# Nanobody substitutions against a Streptomyces YbjQ family protein

Target, a YbjQ family protein from Streptomyces (possibly one domain of it): MAIDLPYPVNVVTVDIPRREDPVAHSWTVWGDPVRGADAALSSLSVRAAGLGAQEVIGVRLLVLPMALMAYGTAIRYA

Starting nanobody, numbered sequentially along the chain: EVQLQASGGGFVQPGGSLRLSCAASGSISRFYYMGWFRQAPGKEREFVSAISTSDPSISYYADSVKGRFTISRDNSKNTVYLQMNSLRAEDTATYYCAPIGSRSGSGRYDYWGQGTQVTVSS

Folding the sequences together gives this model.
């Protein structure tokens, strides 16, 4: 059976917070440089979750010489 | 297809310890991380901890559990553990294990299973 793998924190490319609640904190977060886009997004999601984020917006991939690194704006709502 | 079974929950007094296990029916190497999540009644499911499937020295923890919980895994059995020390009432929840990410990009997974109940009460 095909099922979606869970991410601890949603990572999205849009630049607008996805919940109607007020934003309490926002900060820049990045994952580890890794091979593969899915690995980079997974690393970002896990890293952000450990830092208390509830989602990461504005997510982009940075191309490095042998790796990709995902980064974005972590959001914690009030 | 890999199936995951969380176990090891129970009733414990504040300050006590429990060790949870997550047994996989097959290889977990296609996933980037294995994770623990928990859900208390009336609350959203929240991230607890994750461990890399390729490098077990790489692990992450929610701030609320850092210093009290330790995630680890047994290379020979595809089993992931969560050692929970210094338990508090707010740790009461059903605990679930699940993979995080997939190396193939095609694996989809929305099965959380039954979880294992942890109750911390005096």
């Amino acid at each position: 059976m095909a099922i979606d793998l869970p991410y601890p924190v949603n990572v999205v490319t849009v630049d607008i917070p996805r919940r109607e609640d007020p934003v309490a904190h926002s900060w820049t977060v990045w994952g580890d440089p890794v091979r593969g886009a899915d690995a980079a997004l997974s690393s970002l999601s896990v890293r952000a979750a450990g830092l208390g984020a509830q989602e990461v917006i504005g997510v982009r991939l940075l191309v490095l010489p042998m790796a990709l690194m995902a980064y974005g704006t972590a959001i914690r709502y009030a | 297809e890999v199936q995951l079974q969380a176990s090891g929950g129970g009733f414990v007094q504040p300050g006590g310890s429990l060790r949870l296990s997550c047994a996989a029916s097959g290889s977990i190497s296609r996933f980037y991380y294995m994770g623990w999540f928990r859900q208390a009644p009336g609350k959203e499911r929240e991230f607890v901890s994750a461990i890399s499937t390729s490098d077990p020295s790489i692990s992450y923890y929610a701030d609320s559990v850092k210093g009290r919980f330790t995630i680890s895994r047994d290379n020979s059995k595809n089993t992931v553990y969560l050692q929970m020390n210094s338990l508090r009432a707010e740790d009461t929840a059903t605990y679930y294990c699940a993979p995080i990410g997939s190396r193939s990009g095609s694996g989809r997974y929305d099965y959380w299973g039954q979880g294992t109940q942890v109750t911390v009460s005096s």

All structures and effects on binding here are computed predictions, not measurements.

## Design 1: S102Y

The binder with S102Y should bind about as avidly as the running best, the starting nanobody. Neither has a reliable placement on the target, so no contact can be assigned to the larger, aromatic CDR3 side chain. S102 stays.

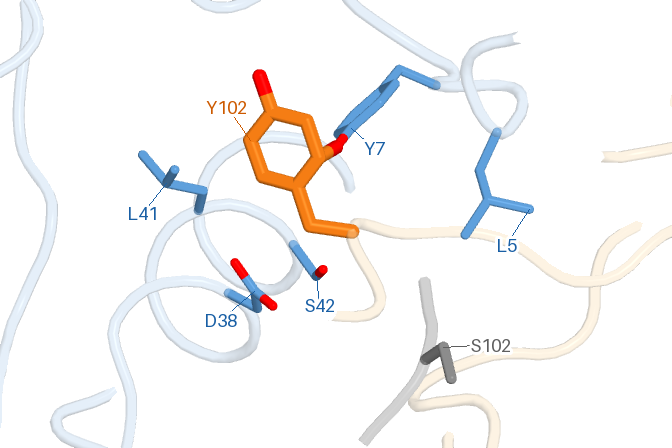
S102Y near target Y7, D38 and L41, with the old binder overlaid on the new pose (old side chain gray, new orange, target blue). Here and below, any dashes link polar atoms that lie close in one sampled model; the text goes by what most predictions agree on, which may be fewer bonds.

## Design 2: Y109A

The Y109A variant is predicted to bind less tightly than the running best. It removes an aromatic ring from CDR3, but with the binding mode uncertain before and after, the decline cannot be traced to a contact. Y109 stays.

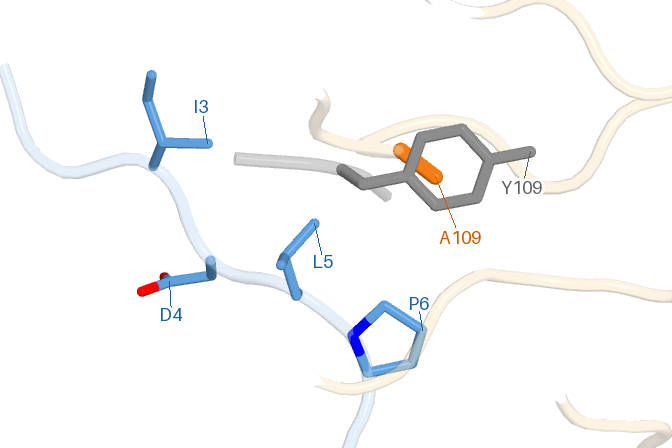
Y109A beside target I3, D4, L5 and P6.

## Design 3: A50G+Y109E

With A50G+Y109E, modelled binding deteriorates versus the running best. CDR2 loses a methyl group and CDR3 trades a ring for a negative charge. The complex remains ill-defined, and neither substitution is kept.

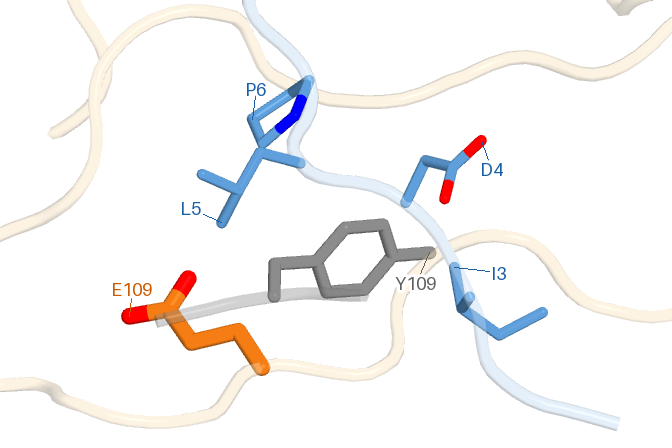
Y109E beside target I3, D4, L5 and P6.

## Design 4: Y33L

Y33L goes in, and predicted binding drops. Leucine keeps this CDR1 position hydrophobic but gives up the ring and hydroxyl. There is no dependable interface to show which matters, and Y33 stays.

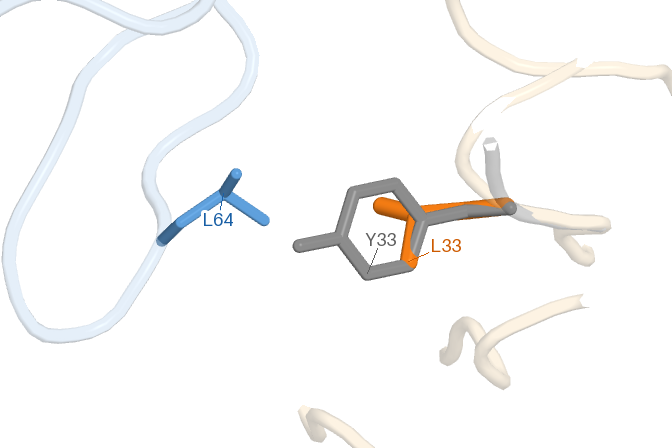
Y33L near target L64, with the old binder overlaid on the new pose.

## Design 5: Y32E+R108D+D110N+Y111S

The binder with Y32E+R108D+D110N+Y111S should bind less avidly than the running best. The set strips a ring from both CDR1 and CDR3 and makes the binder more negative. Its placement is still unresolved, leaving the cause open, and it is discarded.

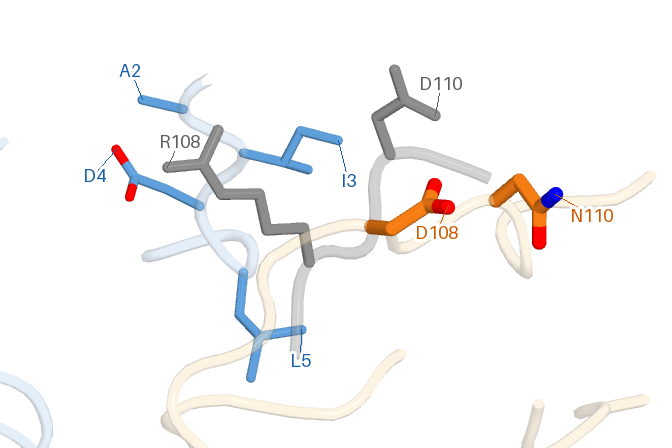
R108D and D110N near target A2, I3, D4 and L5.

## Design 6: P99K+G105S+G107F+Y109F

The P99K+G105S+G107F+Y109F variant is expected to bind less tightly than the running best. Replacing a proline and two glycines alters the shapes CDR3 can adopt, but no credible binding mode emerges to explain the loss. None is kept.

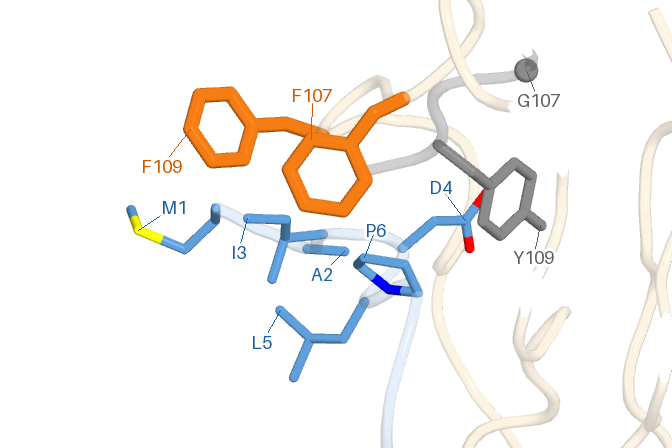
Y109F and G107F near target M1 through P6, with the old binder overlaid on the new pose.

## Design 7: A98P+G101P+R108G+Y111W

With A98P+G101P+R108G+Y111W, computed binding holds roughly steady versus the running best. CDR3 gains two rigid prolines and a larger ring and loses a positive charge. Since neither binder docks convincingly, the tie says little about these positions. The starting sequence stays.

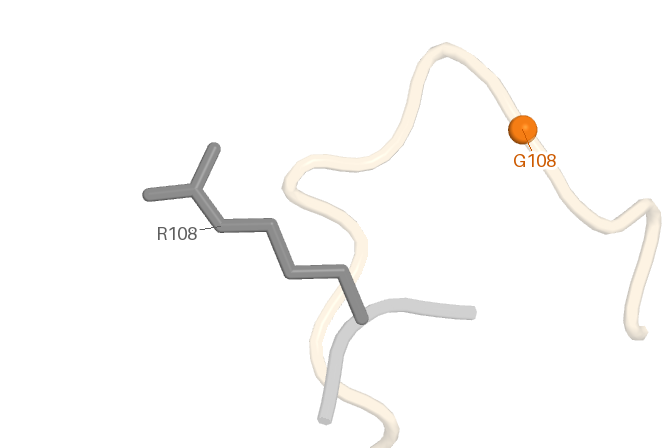
R108G with the old binder overlaid on the new pose and no target residue close enough to draw.

## Design 8: A98E

Under A98E, predicted binding falls. A longer, charged side chain replaces a methyl group at the base of CDR3, where it may be hard to accommodate, though there are no trustworthy contacts to check. A98 stays.

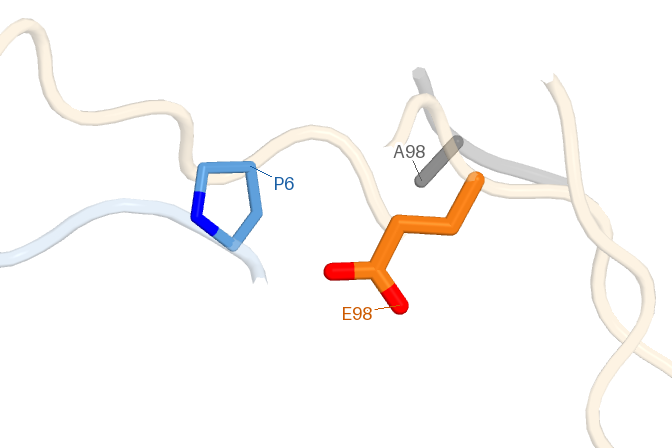
A98E beside target P6.

## Design 9: Y33R+D110Y

The binder with Y33R+D110Y should bind less avidly than the running best. CDR1 exchanges a ring for a positive charge, and CDR3 exchanges a negative charge for a ring. The docking is too uncertain to separate their effects, and both are dropped.

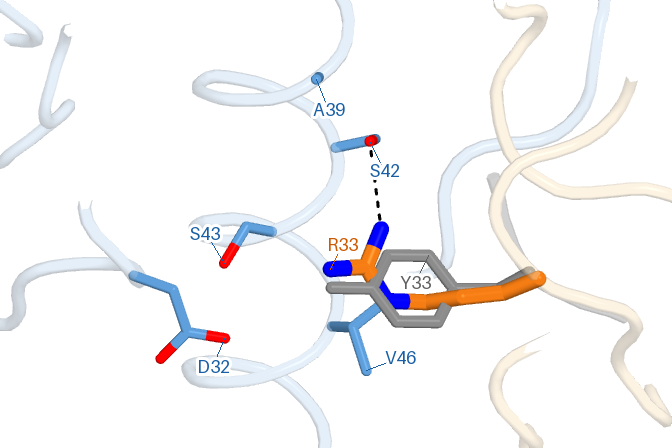
Y33R near target D32, A39, S42, S43 and V46.

## Design 10: G101T

The G101T variant is predicted to bind more tightly than the running best, and the complex now takes a defined shape. Binder T101 in CDR3 rests against target P6, in the loop near the N-terminus, and hydrogen-bonds to its backbone through both main chain and side chain.

Threonine is branched and much less flexible than glycine, so it plausibly steadies CDR3 while supplying a hydroxyl for the exposed target backbone. This design becomes the running best.

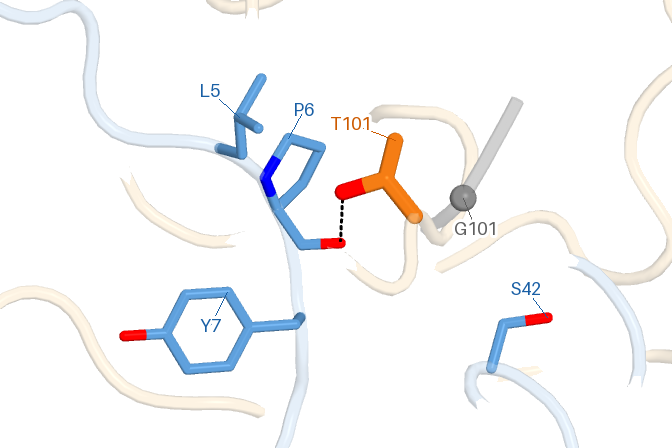
G101T among target L5, P6, Y7 and S42.

## Design 11: A50M+S104T

With A50M+S104T, modelled binding deteriorates versus the running best, and the binder sits differently. Binder A50 lies against target V46, whereas M50 reaches both V46 and P6. Binder S104 contacts target Y7, which T104 only grazes.

The extra bulk may displace the binder, so reaching another residue need not help. The two effects cannot be separated, and neither substitution is kept.

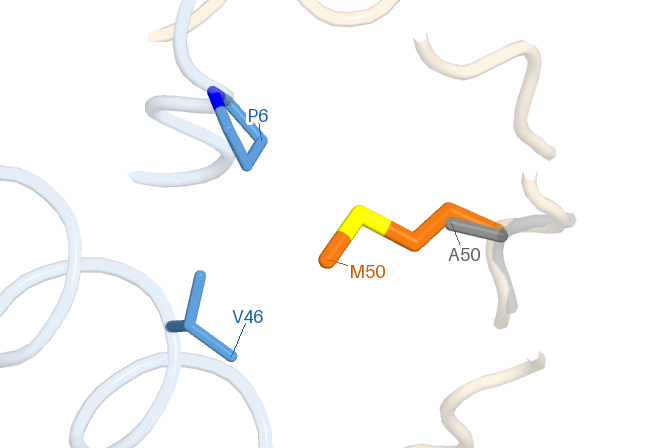
A50M near target P6 and V46, with the old binder overlaid on the new pose.

## Design 12: S102L+R108K

S102L+R108K goes in, and predicted binding rises. Binder S102 hydrogen-bonds to target D38 and touches D38, L41 and S42 on the helix. L102 keeps L41 and S42, adds Y7, and bonds to D38 through its backbone. Binder R108 only brushes target I3, and K108 has no persistent contact.

Nearby, binder I100 gains packing and a backbone hydrogen bond with target S42, and T101 gains a hydrogen bond to D38. Leucine seems suited to the nonpolar patch between loop and helix, although it is not tested alone. Both substitutions enter the running best.

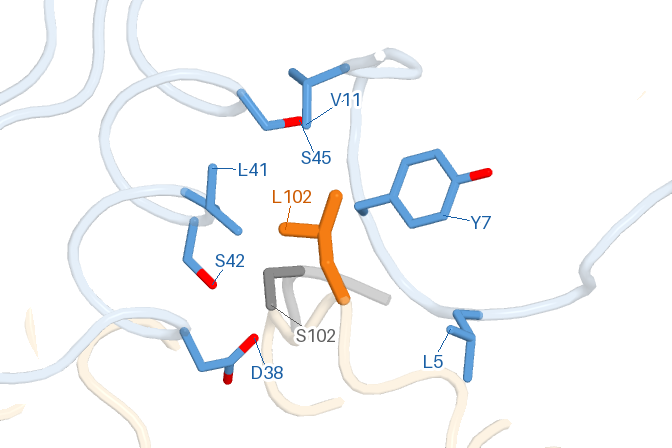
S102L among target Y7, V11, D38, L41 and S42.

## Design 13: T101G

The binder with T101G should bind far less avidly than the running best. Binder T101 links the target loop, through packing and a backbone hydrogen bond at P6, to the helix, through a hydrogen bond to D38. With glycine, the whole placement becomes uncertain.

This reversal isolates the threonine: even with L102 present, the modelled interface depends on it. T101 stays.

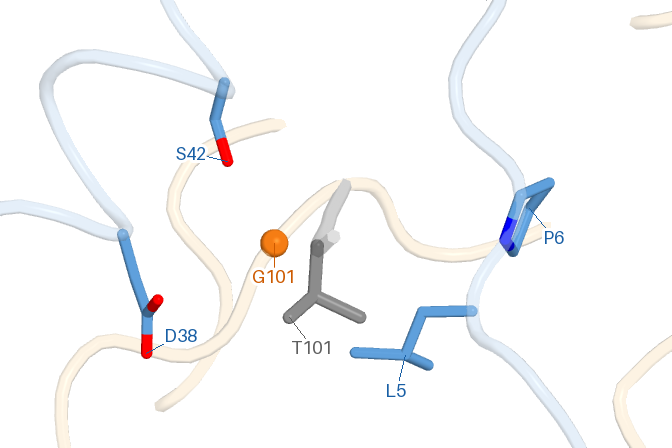
T101G near target L5, P6, D38 and S42.

## Design 14: S52N+S54D+R103G+G107A

The S52N+S54D+R103G+G107A variant is expected to bind more tightly than the running best. Binder R103 leans on target D38, whereas G103 forms a backbone hydrogen bond to it. Positions 52 and 54 in CDR2 and 107 in CDR3 make no lasting target contact before or after. In CDR1, binder Y32 gains a hydrogen bond to target D32, while Y33 loses contact with S42.

Glycine may let the loop turn its backbone toward the acidic side chain, but the gain belongs to the set, which is carried forward whole.

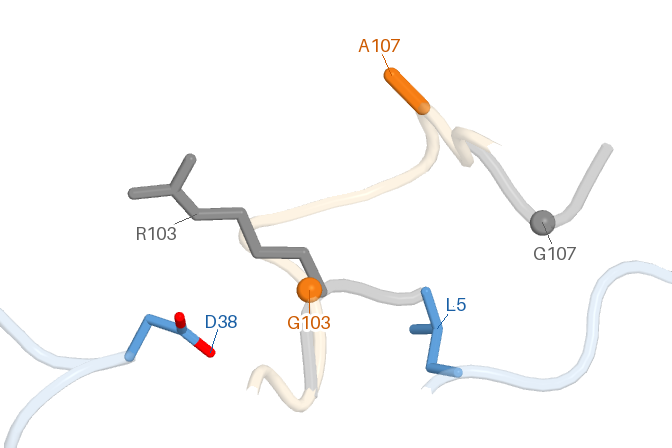
R103G and G107A with target L5 and D38.

## Design 15: A50V+P99L+L102P+Y111F

With A50V+P99L+L102P+Y111F, computed binding deteriorates sharply versus the running best, and the defined binding mode is lost. Beforehand, binder A50 meets target V46, P99 skims P6, and Y111 covers L5 and P6. L102 nestles against target Y7, V11, L41 and S42 and bonds to D38 through its backbone.

Proline lacks the backbone NH to donate that bond, making L102P a plausible culprit, though the other substitutions may contribute. All are discarded.

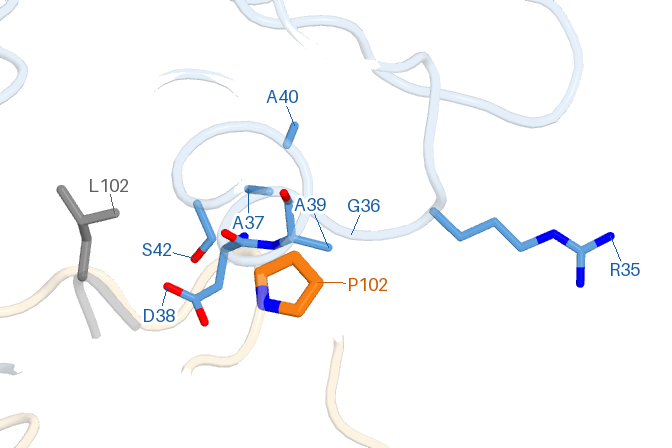
L102P near target R35, D38, A39 and S42, with the variant overlaid on the earlier design's pose.

## Design 16: Y111R

Under Y111R, predicted binding drops steeply. The ring of binder Y111, at the end of CDR3, lies against target L5 and P6, while arginine holds no stable contact. A flat aromatic face probably suits these nonpolar residues better than a flexible, charged chain. Y111 stays.

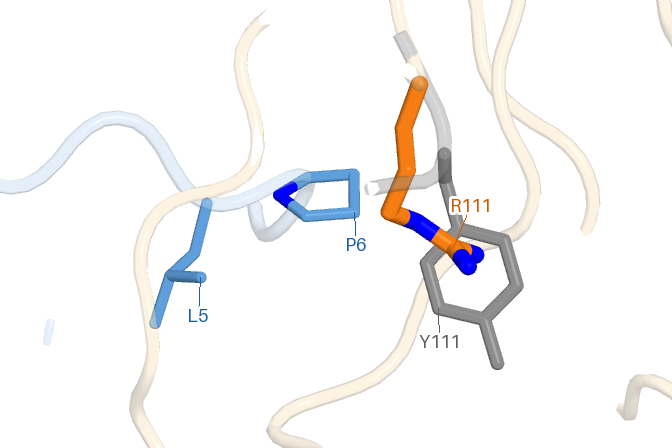
Y111R beside target L5 and P6.

## Design 17: I100N+G103R

The binder with I100N+G103R should bind far less avidly than the running best. Binder I100 fits against target P8, S42 and V46 with a backbone hydrogen bond to S42, and G103 bonds to D38. The variant has no reliable placement.

Earlier well-defined complexes contain R103, so putting a polar asparagine in a largely nonpolar site is the likelier cause, though this is not isolated. Neither substitution is kept.

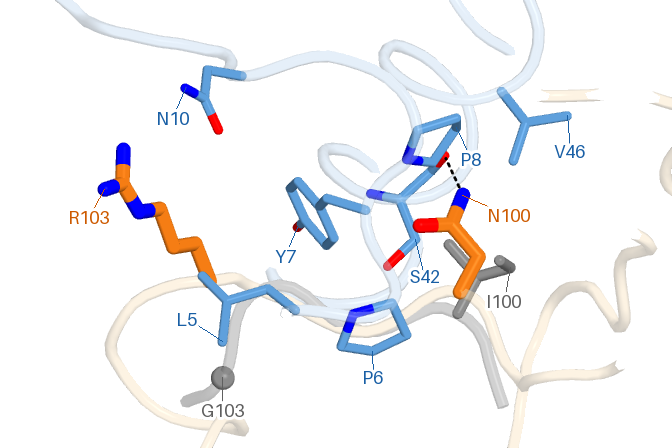
I100N and G103R with target P6, Y7, P8, S42 and V46.

## What the predictions favor

The overall best is design 14, which carries S52N+S54D+G101T+S102L+R103G+G107A+R108K and is predicted to bind far better than the start, with a well-defined interface.

Final sequence: EVQLQASGGGFVQPGGSLRLSCAASGSISRFYYMGWFRQAPGKEREFVSAINTDDPSISYYADSVKGRFTISRDNSKNTVYLQMNSLRAEDTATYYCAPITLGSGSAKYDYWGQGTQVTVSS

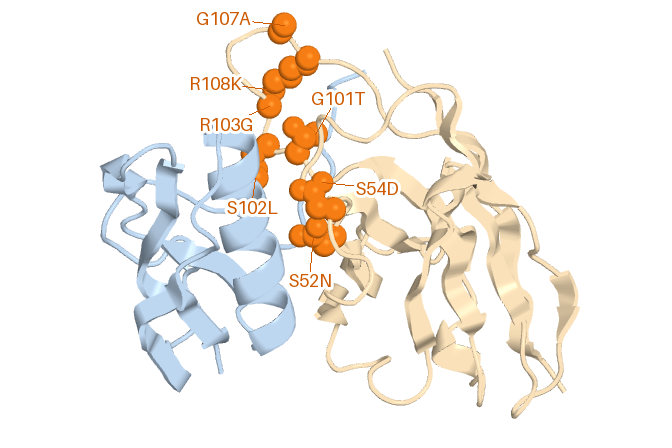
The whole final complex, with the target pale blue, the binder pale orange and the side chains that differ from the start as orange spheres.

The predictions favor a CDR3 that spans the target's N-terminal loop and the helix face from D38 to V46. Threonine at binder position 101 has the clearest support, bonding to both target P6 and D38. It is flanked by branched hydrophobic residues, I100 against target P8 and V46 and L102 against Y7, V11 and L41. The backbone at binder positions 100, 102 and 103 supplies hydrogen bonds to target S42 and D38, with glycine at 103 in the best design.

Around the target loop, the models favor aromatic cover: binder Y111 on L5 and P6, framework F37 on P6 and Y7, F47 on P8, and W112 on D4 and P6. Along the helix, binder Y33, Y60 and the small A50 meet target V46. Binder Y32 and Y60 hydrogen-bond to target D32 and R47, K66 bonds to the backbone of G50, and D63 forms a salt bridge with R76, though these polar contacts are not tested individually.

The clearest things to avoid in the binder are glycine at 101 and arginine at 111. On evidence from combined substitutions only, the predictions also disfavor asparagine at 100, proline at 102 and extra bulk at 50.